# Reading an antibody interface on a BrnT family toxin

The target is a bacterial toxin of the BrnT family, possibly just one domain of it: MAGELDWEAALVWVDDRFEYNETRMIALAPKTEILYYVAFVDRGDVRRIISLRRANRREVKHYVENL

The site combines a C-terminal helix with neighbouring strand and loop residues. The binder is an antibody Fv, which starts as: VH: QVQLVQSGGGVVQPGRSLKLSCLASGYDLEVFSINWVKQRPGRGLEWIGRIGHGSDTIHYNQDFKDRFTISRDKSKNTLYLQMNSLRPEDTAVYYCARSLLRIIIDWGQGTLVTVSS VL: DIQMTQSPSTLSASVGDRVTITCKASENIKDYLSWYQQKPGKAPKLLIYGASSLRTGVPSRFSGSGSGTDFTLTISSLQPDDFATYYCGQWYGDPVTFGQGTKVEVK

Co-folded model of the target and the binder:
């Protein structure tokens, strides 16, 4: 699933809600006209997906209005 | 800030062809789908089809697929609507419009096509 | 194809009136419903998407509600700038289809 997301069209930011030993990131990224919310961590050249779900209405609005 | 600039309209006789142009900003072709929409005088809106970003996949309303062709020139950031075998009922304003997540967001200024003998 | 039916076709109103326009879909389209405003000689302008999300820059007197098959656009207090034709449009599935329009004109 995550490898099929359109990362080039993604809106990405740092997850600063919590202090972790490594930087956690959030993305809103589309696949087939559906927007997904992704939490992830990059370790070197490897991206590790923490969670993946469909974006809610507020997140879709954020994406549409800020892209 | 986002602009879709249209051109190529005019008056033509039935049976002839016409090619409409829609100039988009460069980044729009990487993220947004671009749509063509017809509006006859005093009538509602009819979707003709769209071309998706990235893949050049084209989706048509079946009512238009036999005579109308959508295409893209990425080097010019321009989309085209080729209209063949034109009929009087094709007289309309034609819009290009960008979409995202199945939402048509912004529209070009429209191009008038008049098909008259 | 999904058919969209608007009512009324024409609405006469005065500045300050509350205006309600309805749009019915022939099948369940969830919240894949947008509202557009169009003035003579101009392109349509997006007001509301996702049935109820107000586009940035659109005045707060505009609101949308509904889901499934029944949708409403409301103008809480009509202003002179609001005399126009309004369209609903669905994109739950291809082809995209629109209502026939509602003309809001001066009473």
């Amino acid at each position: 699933m995550a490898g099929e997301l359109d990362w080039e069209a993604a809106l990405v930011w740092v997850d600063d809600r919590f202090e972790y030993n490594e930087t956690r990131m959030i993305a809103l990224a589309p696949k087939t006209e559906i927007l997904y919310y992704v939490a992830f961590v990059d370790r070197g050249d490897v991206r590790r997906i923490i969670s993946l779900r469909r974006a809610n209405r507020r997140e879709v609005k954020h994406y549409v209005e800020n892209l | 800030q986002v602009q879709l600039v249209q051109s190529g309209g005019g008056v033509v006789q039935p049976g002839r062809s016409l090619k409409l142009s829609c100039l988009a900003s460069g980044y729009d072709l990487e993220v947004f789908s671009i749509n063509w929409v017809k509006q006859r005088p005093g009538r509602g809106l009819e979707w003709i089809g769209r071309i998706g970003h990235g893949s050049d996949t084209i989706h048509y309303n079946q009512d238009f697929k036999d005579r109308f062709t959508i295409s893209r020139d990425k080097s010019k950031n321009t989309l085209y609507l080729q209209m063949n075998s034109l009929r009087p009922e094709d007289t309309a304003v034609y819009y290009c419009a960008r979409s995202l997540l199945r939402i048509i967001i912004d529209w070009g200024q429209g191009t008038l096509v008049t098909v008259s003998s | 194809d999904i058919q969209m039916t608007q009512s009324p076709s024409t609405l006469s109103a005065s500045v300050g009136d509350r205006v309600t326009i309805t749009c019915k879909a022939s099948e369940n389209i969830k919240d894949y419903l947008s509202w557009y405003q169009q003035k003579p000689g101009k392109a349509p302008k997006l007001l509301i998407y996702g049935a109820s999300s107000l586009r940035t820059g659109v005045p707060s007197r505009f609101s949308g509600s509904g889901s499934g098959t029944d949708f409403t656009l409301t103008i809480s207090s009509l202003q002179p700038d609001d005399f126009a034709t309004y369209y609903c449009g669905q994109w739950y599935g291809d082809p995209v289809t629109f209502g026939q329009g509602t003309k809001v004109e001066v009473k």

Binder residues carry H: or L: for the heavy or light chain, target residues have no prefix, and numbering is sequential along each chain. All structures and binding effects here are computed, and none has been measured.

## Round 1: H:L101W + L:Y49N + L:G50E + L:S52R

These substitutions are predicted to destabilize the complex severely. In the starting design, H:L101 rests against E33, L35 and Y63, L:Y49 lies along K61, V64 and E65, and L:G50 and L:S52 hydrogen-bond to R57. The variant has no reliable pose, so crowding by tryptophan and repulsion between L:R52 and R57 are only possibilities.

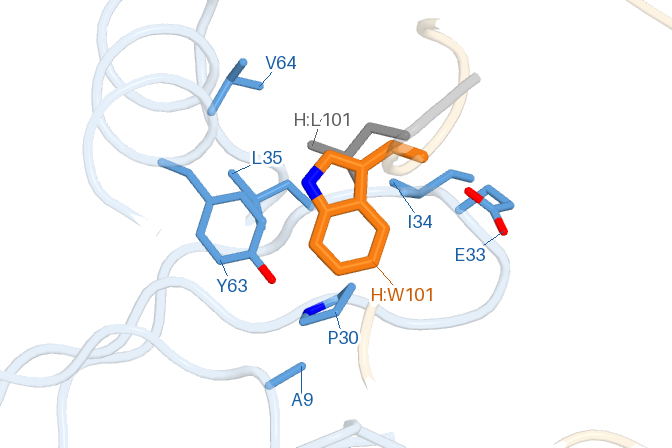
H:L101W laid onto the earlier pose near E33, L35 and Y63, with the old side chain gray, the new one orange and target residues blue. These views use one predicted model apiece and draw its polar contacts as dashes; the text goes by what most predictions agree on, which may be fewer bonds.

## Round 2: H:V31F + L:Y49F

The pair is expected to reduce affinity sharply. H:V31 sits against A9 and L67, where a ring may be too large, and L:Y49F removes the hydroxyl that can hydrogen-bond to E65. With no trustworthy structure, the two effects cannot be separated.

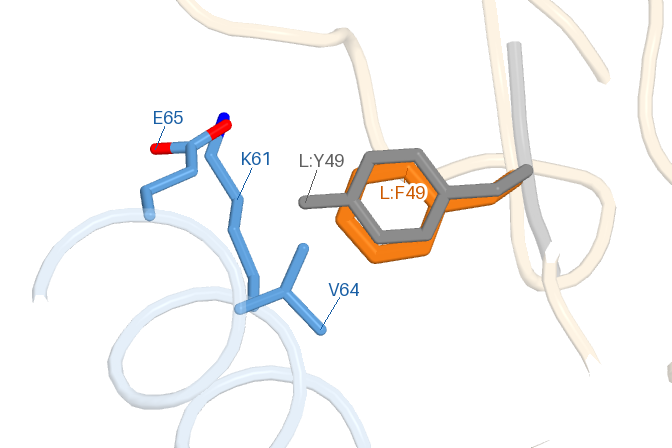
L:Y49F beside K61, V64 and E65.

## Round 3: H:H53S + L:S52D

The modelled interaction gets stronger, and this becomes the current lead. Aspartate at L:52 turns a hydrogen bond with R57 into a salt bridge, while serine at H:53 gives up histidine's hydrogen bond to D6. L:R55 also settles against E65. The new charge pair is the likeliest cause, though it is not tested alone.

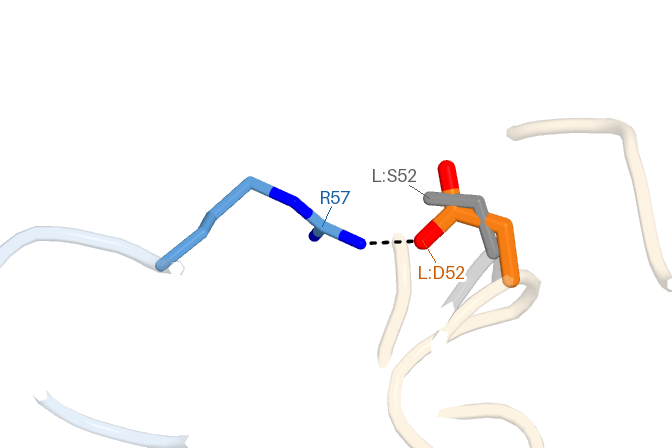
L:S52D beside R57.

## Round 4: H:Y27S + H:L101R + L:Y49L + L:R55W

Binding is predicted to diminish greatly, and the variant cannot be placed with confidence. H:Y27 only grazes L67, but the other substitutions disturb substantial contacts. Arginine brings charge to leucine's seat by L35 and Y63, L:49 loses its ring against the helix, and tryptophan cannot replace the L:R55 salt bridge to E65.

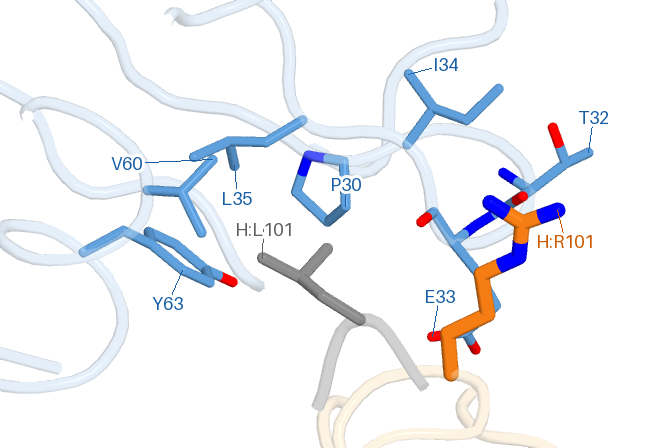
H:L101R laid onto the earlier pose near E33, L35 and Y63.

## Round 5: H:Y27F + H:L101F + L:D52N + L:L54N

This combination is predicted to be very harmful. H:F101 reaches I34 and V60 but loses the backbone hydrogen bond to E33. The pose shifts, and H:27, H:V31 and H:L100 leave L67. The light chain gives up the L:D52 salt bridge to R57 and the L:54 backbone bond to K61. Wider packing at one position apparently cannot repay these losses.

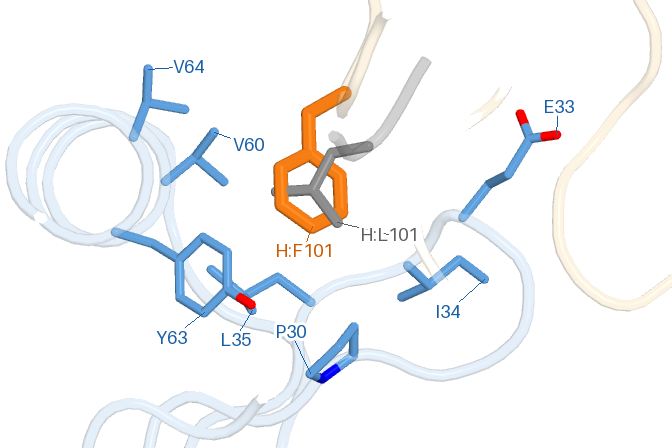
H:L101F among E33, I34, L35, V60 and Y63.

## Round 6: H:V31T + H:L100A + L:G50P + L:R55F

Here the modelled interaction gets much weaker. H:T31 keeps A9 but loses L67, and alanine is too short to reproduce the packing of H:L100 against Y63 and L67. Proline at L:50 loses the backbone bond to R57, while L:F55 trades the E65 salt bridge for contact with V64. Both nonpolar and polar losses probably matter.

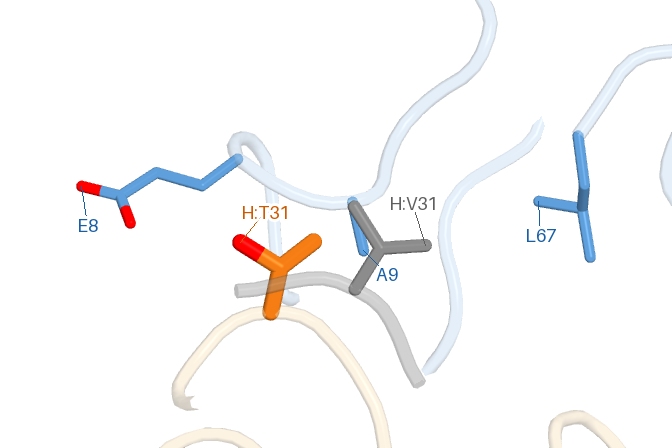
H:V31T near E8, A9 and L67.

## Round 7: H:I34S + H:I58V + H:I104P + L:V96T

A large reduction in affinity is expected. None of these positions holds a steady target contact in the current lead, and no dependable pose emerges, so contacts do not explain the result. Proline at H:104 might distort the loop carrying H:L100 and H:L101.

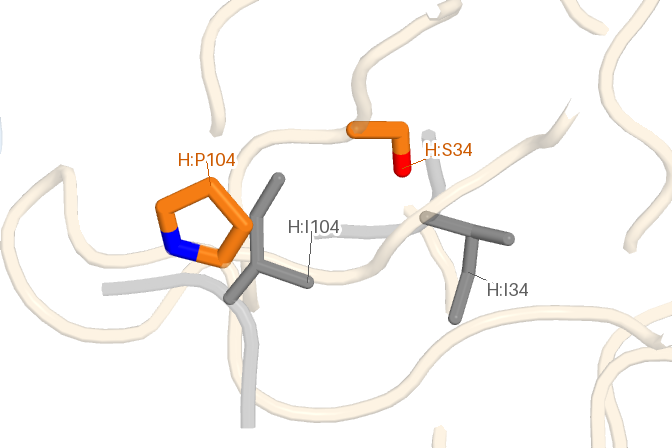
H:I34S and H:I104P, with no target residue close enough to draw.

## Round 8: H:S53R + H:L101T + L:Y49F + L:L54A

Together these are predicted to destabilize the complex greatly, leaving its geometry uncertain. Threonine offers L35 and Y63 less nonpolar surface than leucine, and L:49 again loses its hydroxyl near E65. The effects of arginine near D6 and of alanine at L:54, which bonds to K61 through backbone, are unclear.

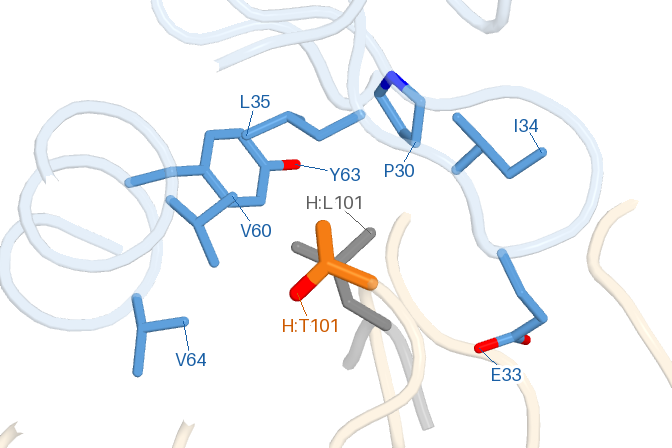
H:L101T near E33, L35 and Y63.

## Round 9: H:Y27R + H:I103P

The pair is predicted to diminish binding steeply. The original residues only brush L67 and V64, respectively, and the variant has no reliable pose, so contacts say little. As in round 7, proline may restrict the CDR-H3 backbone unfavorably.

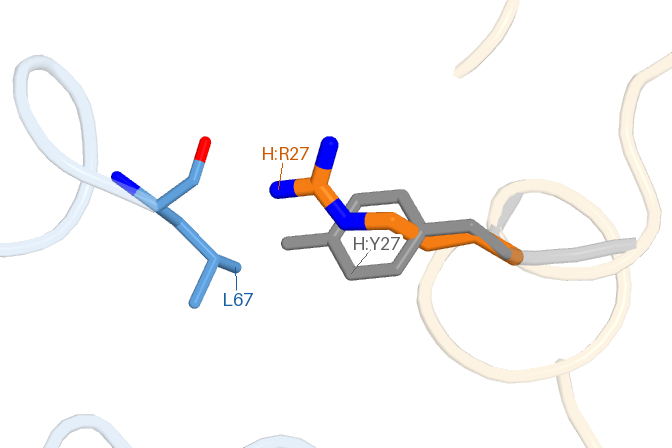
H:Y27R laid onto the earlier pose beside L67.

## Round 10: H:Y27M + L:D31Y + L:G50A + L:T56R

The modelled interaction becomes far weaker. R57 loses both its salt bridge with L:31, where tyrosine merely leans against it, and its backbone bond with L:50. L:R56 bonds only to the backbone of E65, and L:Y49 and L:R55 no longer pack against that glutamate. This loosening along the helix probably matters more than H:27 losing its faint contact with L67.

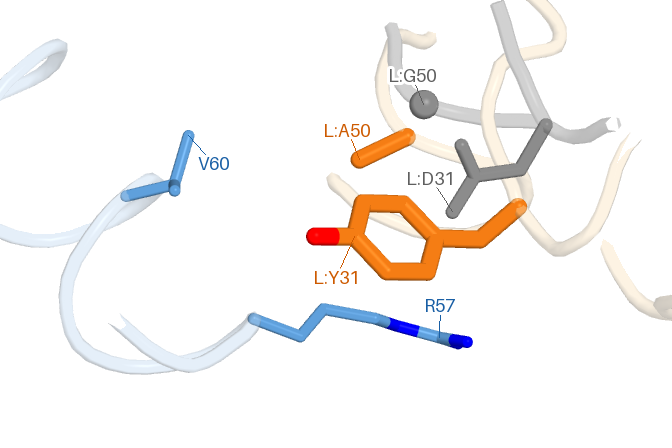
L:D31Y and L:G50A near R57 and V60.

## Round 11: H:G52P + H:G54N + H:I105V + L:V96T

This set is predicted to boost binding and joins the round 3 substitutions in the current lead. H:N54 hydrogen-bonds to D6, where glycine made no steady contact, and H:P52 just reaches E33. H:R50 and H:R102 gain salt bridges to E33, while the backbone bonds from H:L101 and H:R102 disappear. H:V105 still skims V64, and L:T96 stays off the target. Better pairing with the acidic loop residues is a plausible explanation.

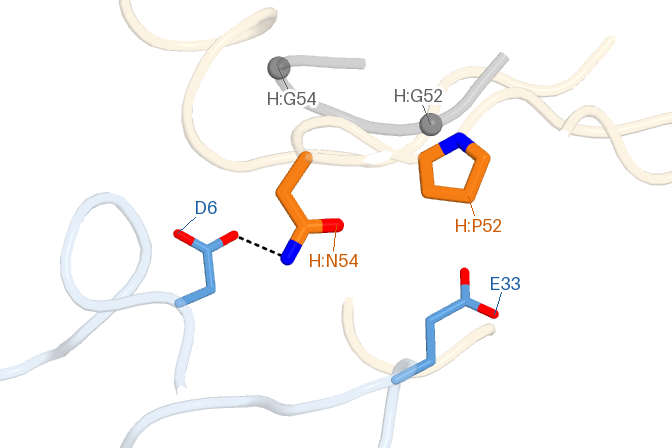
H:G54N and H:G52P near D6 and E33.

## Round 12: L:D31Q + L:T56D

These two are expected to reduce affinity. Glutamine still touches R57 but cannot form the salt bridge. L:D56 keeps the backbone bond to E65, yet loses threonine's other hydrogen bond and places one carboxylate beside another. Both changes appear to worsen the charge match.

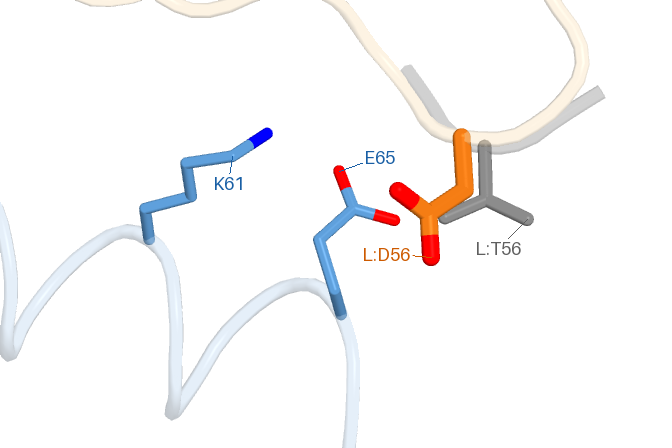
L:T56D near K61 and E65.

## Round 13: H:E30D + H:R102A + L:D31S + L:G50P

The complex is predicted to be strongly destabilized. H:A102 exchanges packing and a salt bridge with E33 for a backbone bond, and L:S31 reduces the R57 salt bridge to a hydrogen bond. L:P50 contacts R57 without glycine's backbone bond, while H:30 loses only marginal contacts. The two missing charge pairs are the natural suspects.

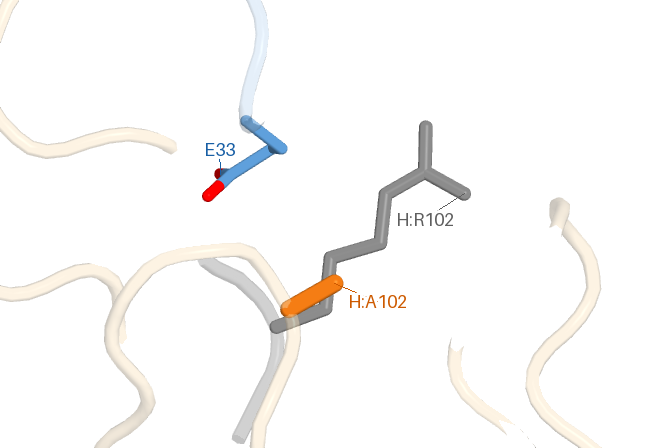
H:R102A beside E33.

## Round 14: H:L101D + H:V105W + L:D31R + L:T56K

Expected affinity falls sharply, and no convincing pose is found. H:L101 in the current lead nestles among E33, I34, L35, V60 and Y63, where aspartate would bury a charge beside an acid. L:R31 would face the like-charged R57. Added bulk near V64 and the replacement of threonine beside E65 may also contribute.

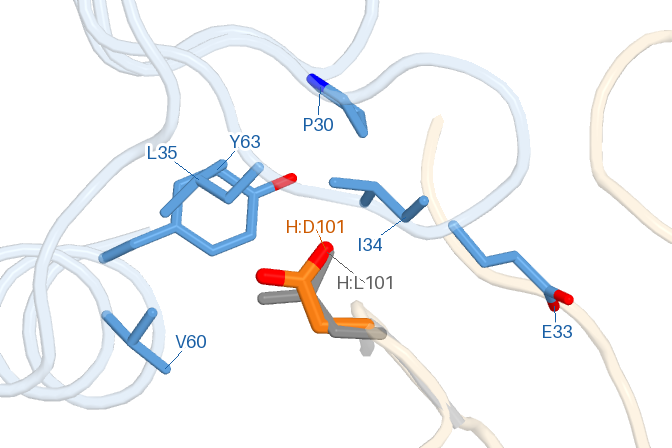
H:L101D laid onto the earlier pose among E33, I34, L35, V60 and Y63.

## Round 15: H:V31I + L:L54D

The pair is predicted to be harmful. L:D54 turns a glancing contact with K61 into a salt bridge, but H:I31 keeps only A9 and loses L67. The lost packing may outweigh the gain, or the bridge may not repay the cost of stripping water from its charges.

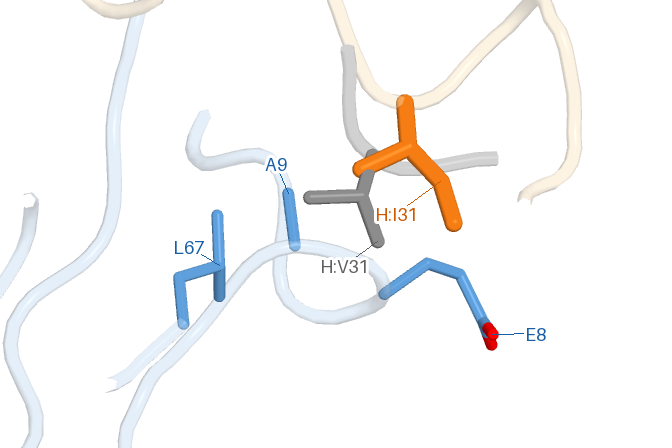
H:V31I near E8, A9 and L67.

## Round 16: H:R50K + H:I103L

These substitutions are predicted to diminish binding greatly, conservative as they look. H:R50 lies against E33 and forms a salt bridge that the shorter lysine may not reproduce. H:I103 hardly reaches V64 but could support its loop. Without a reliable pose, neither explanation is secure.

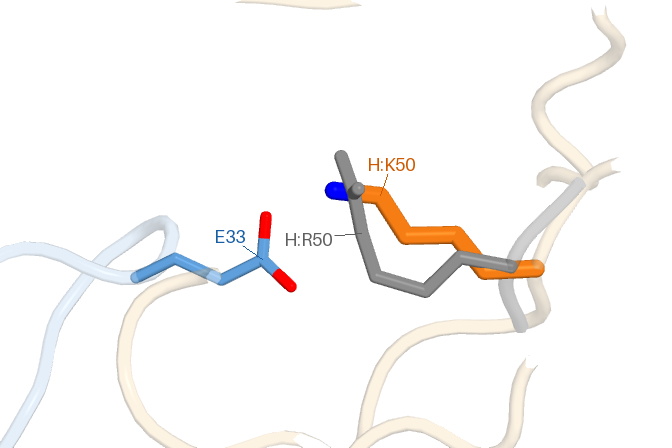
H:R50K laid onto the earlier pose beside E33.

## Round 17: H:S33F + H:L100F + H:L101P + L:L54F

The modelled interaction weakens drastically, with no settled arrangement. Phenylalanine lacks the hydroxyl that H:S33 offers E33. A ring at H:100 and proline at H:101 probably disrupt the fit of both leucines around Y63. L:L54 has only slight contact with K61 and E65 to lose.

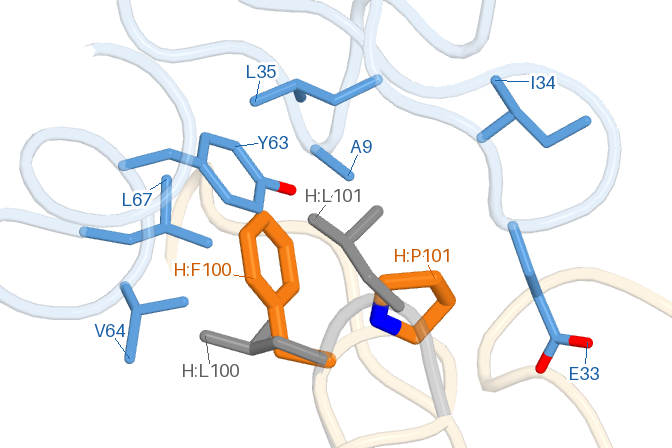
H:L101P and H:L100F laid onto the earlier pose near E33, L35, Y63 and L67.

## Round 18: H:I34S + L:W91D + L:G93T + L:P95V

This set is expected to enhance affinity and becomes the current lead. None of these positions steadily contacts the target before or after, so the effect is presumably indirect. H:F32 gains packing against A9 and L67, H:V31 exchanges L67 for E8, and H:R50 releases E33, suggesting that its salt bridge is dispensable here. H:I34S and L:V96T are now both accommodated, which points toward H:I104P or H:I58V as the trouble in round 7.

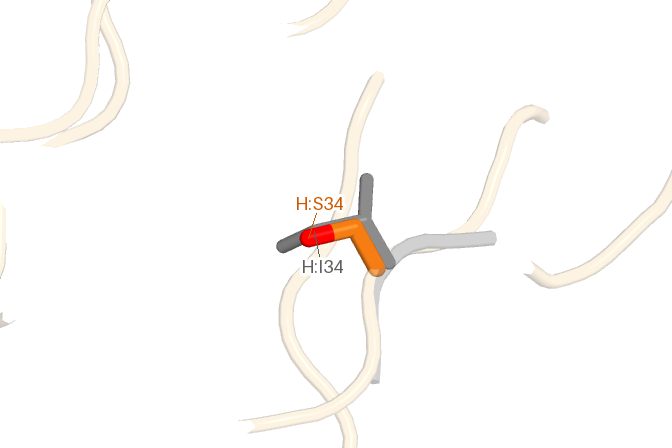
H:I34S, with no target residue close enough to draw.

## The resulting design

The best design carries the substitutions of rounds 3, 11 and 18. Its interface is confidently modelled, and it is predicted to bind far better than the start: VH: QVQLVQSGGGVVQPGRSLKLSCLASGYDLEVFSSNWVKQRPGRGLEWIGRIPSNSDTIHYNQDFKDRFTISRDKSKNTLYLQMNSLRPEDTAVYYCARSLLRIIVDWGQGTLVTVSS VL: DIQMTQSPSTLSASVGDRVTITCKASENIKDYLSWYQQKPGKAPKLLIYGADSLRTGVPSRFSGSGSGTDFTLTISSLQPDDFATYYCGQDYTDVTTFGQGTKVEVK

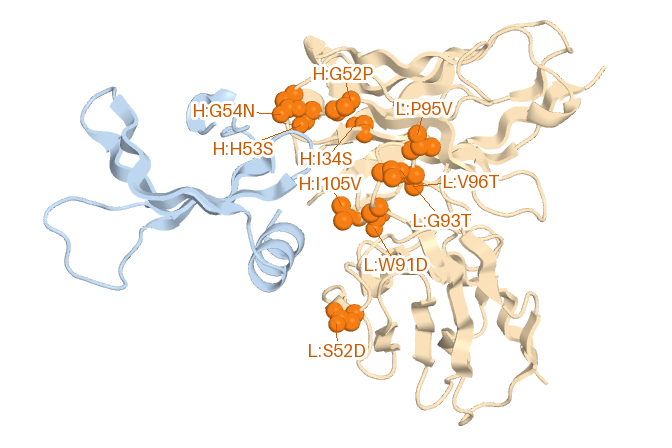
The whole final complex, with the target pale blue, the binder pale orange and side chains that differ from the start as orange spheres.

## What this target wants from a binder

The predictions favor leucines at H:100 and H:101, covering L35, Y63, V64 and L67, with nonpolar H:V31 and H:F32 alongside at A9. They also favor complementary charges along the helix: acidic L:D31 and L:D52 for R57, and basic L:R55 for E65. Glycine at L:50 preserves a backbone bond to R57, tyrosine at L:49 lies along the helix, and both L:Y49 and L:T56 hydrogen-bond to E65.

The acidic loops take hydrogen-bonding partners. H:S53 serves D6 in the final model, while E33 is held by H:S33 and by backbone bonds with H:L101 and H:R102. At the target's C-terminus, H:R98 bonds to the backbone of L67.

The predictions disfavor variants that replace the central leucines, put proline in CDR-H3, remove the acids facing R57 or place like charges beside R57 or E65. Because every round changes several residues, each preference for a single position remains an inference.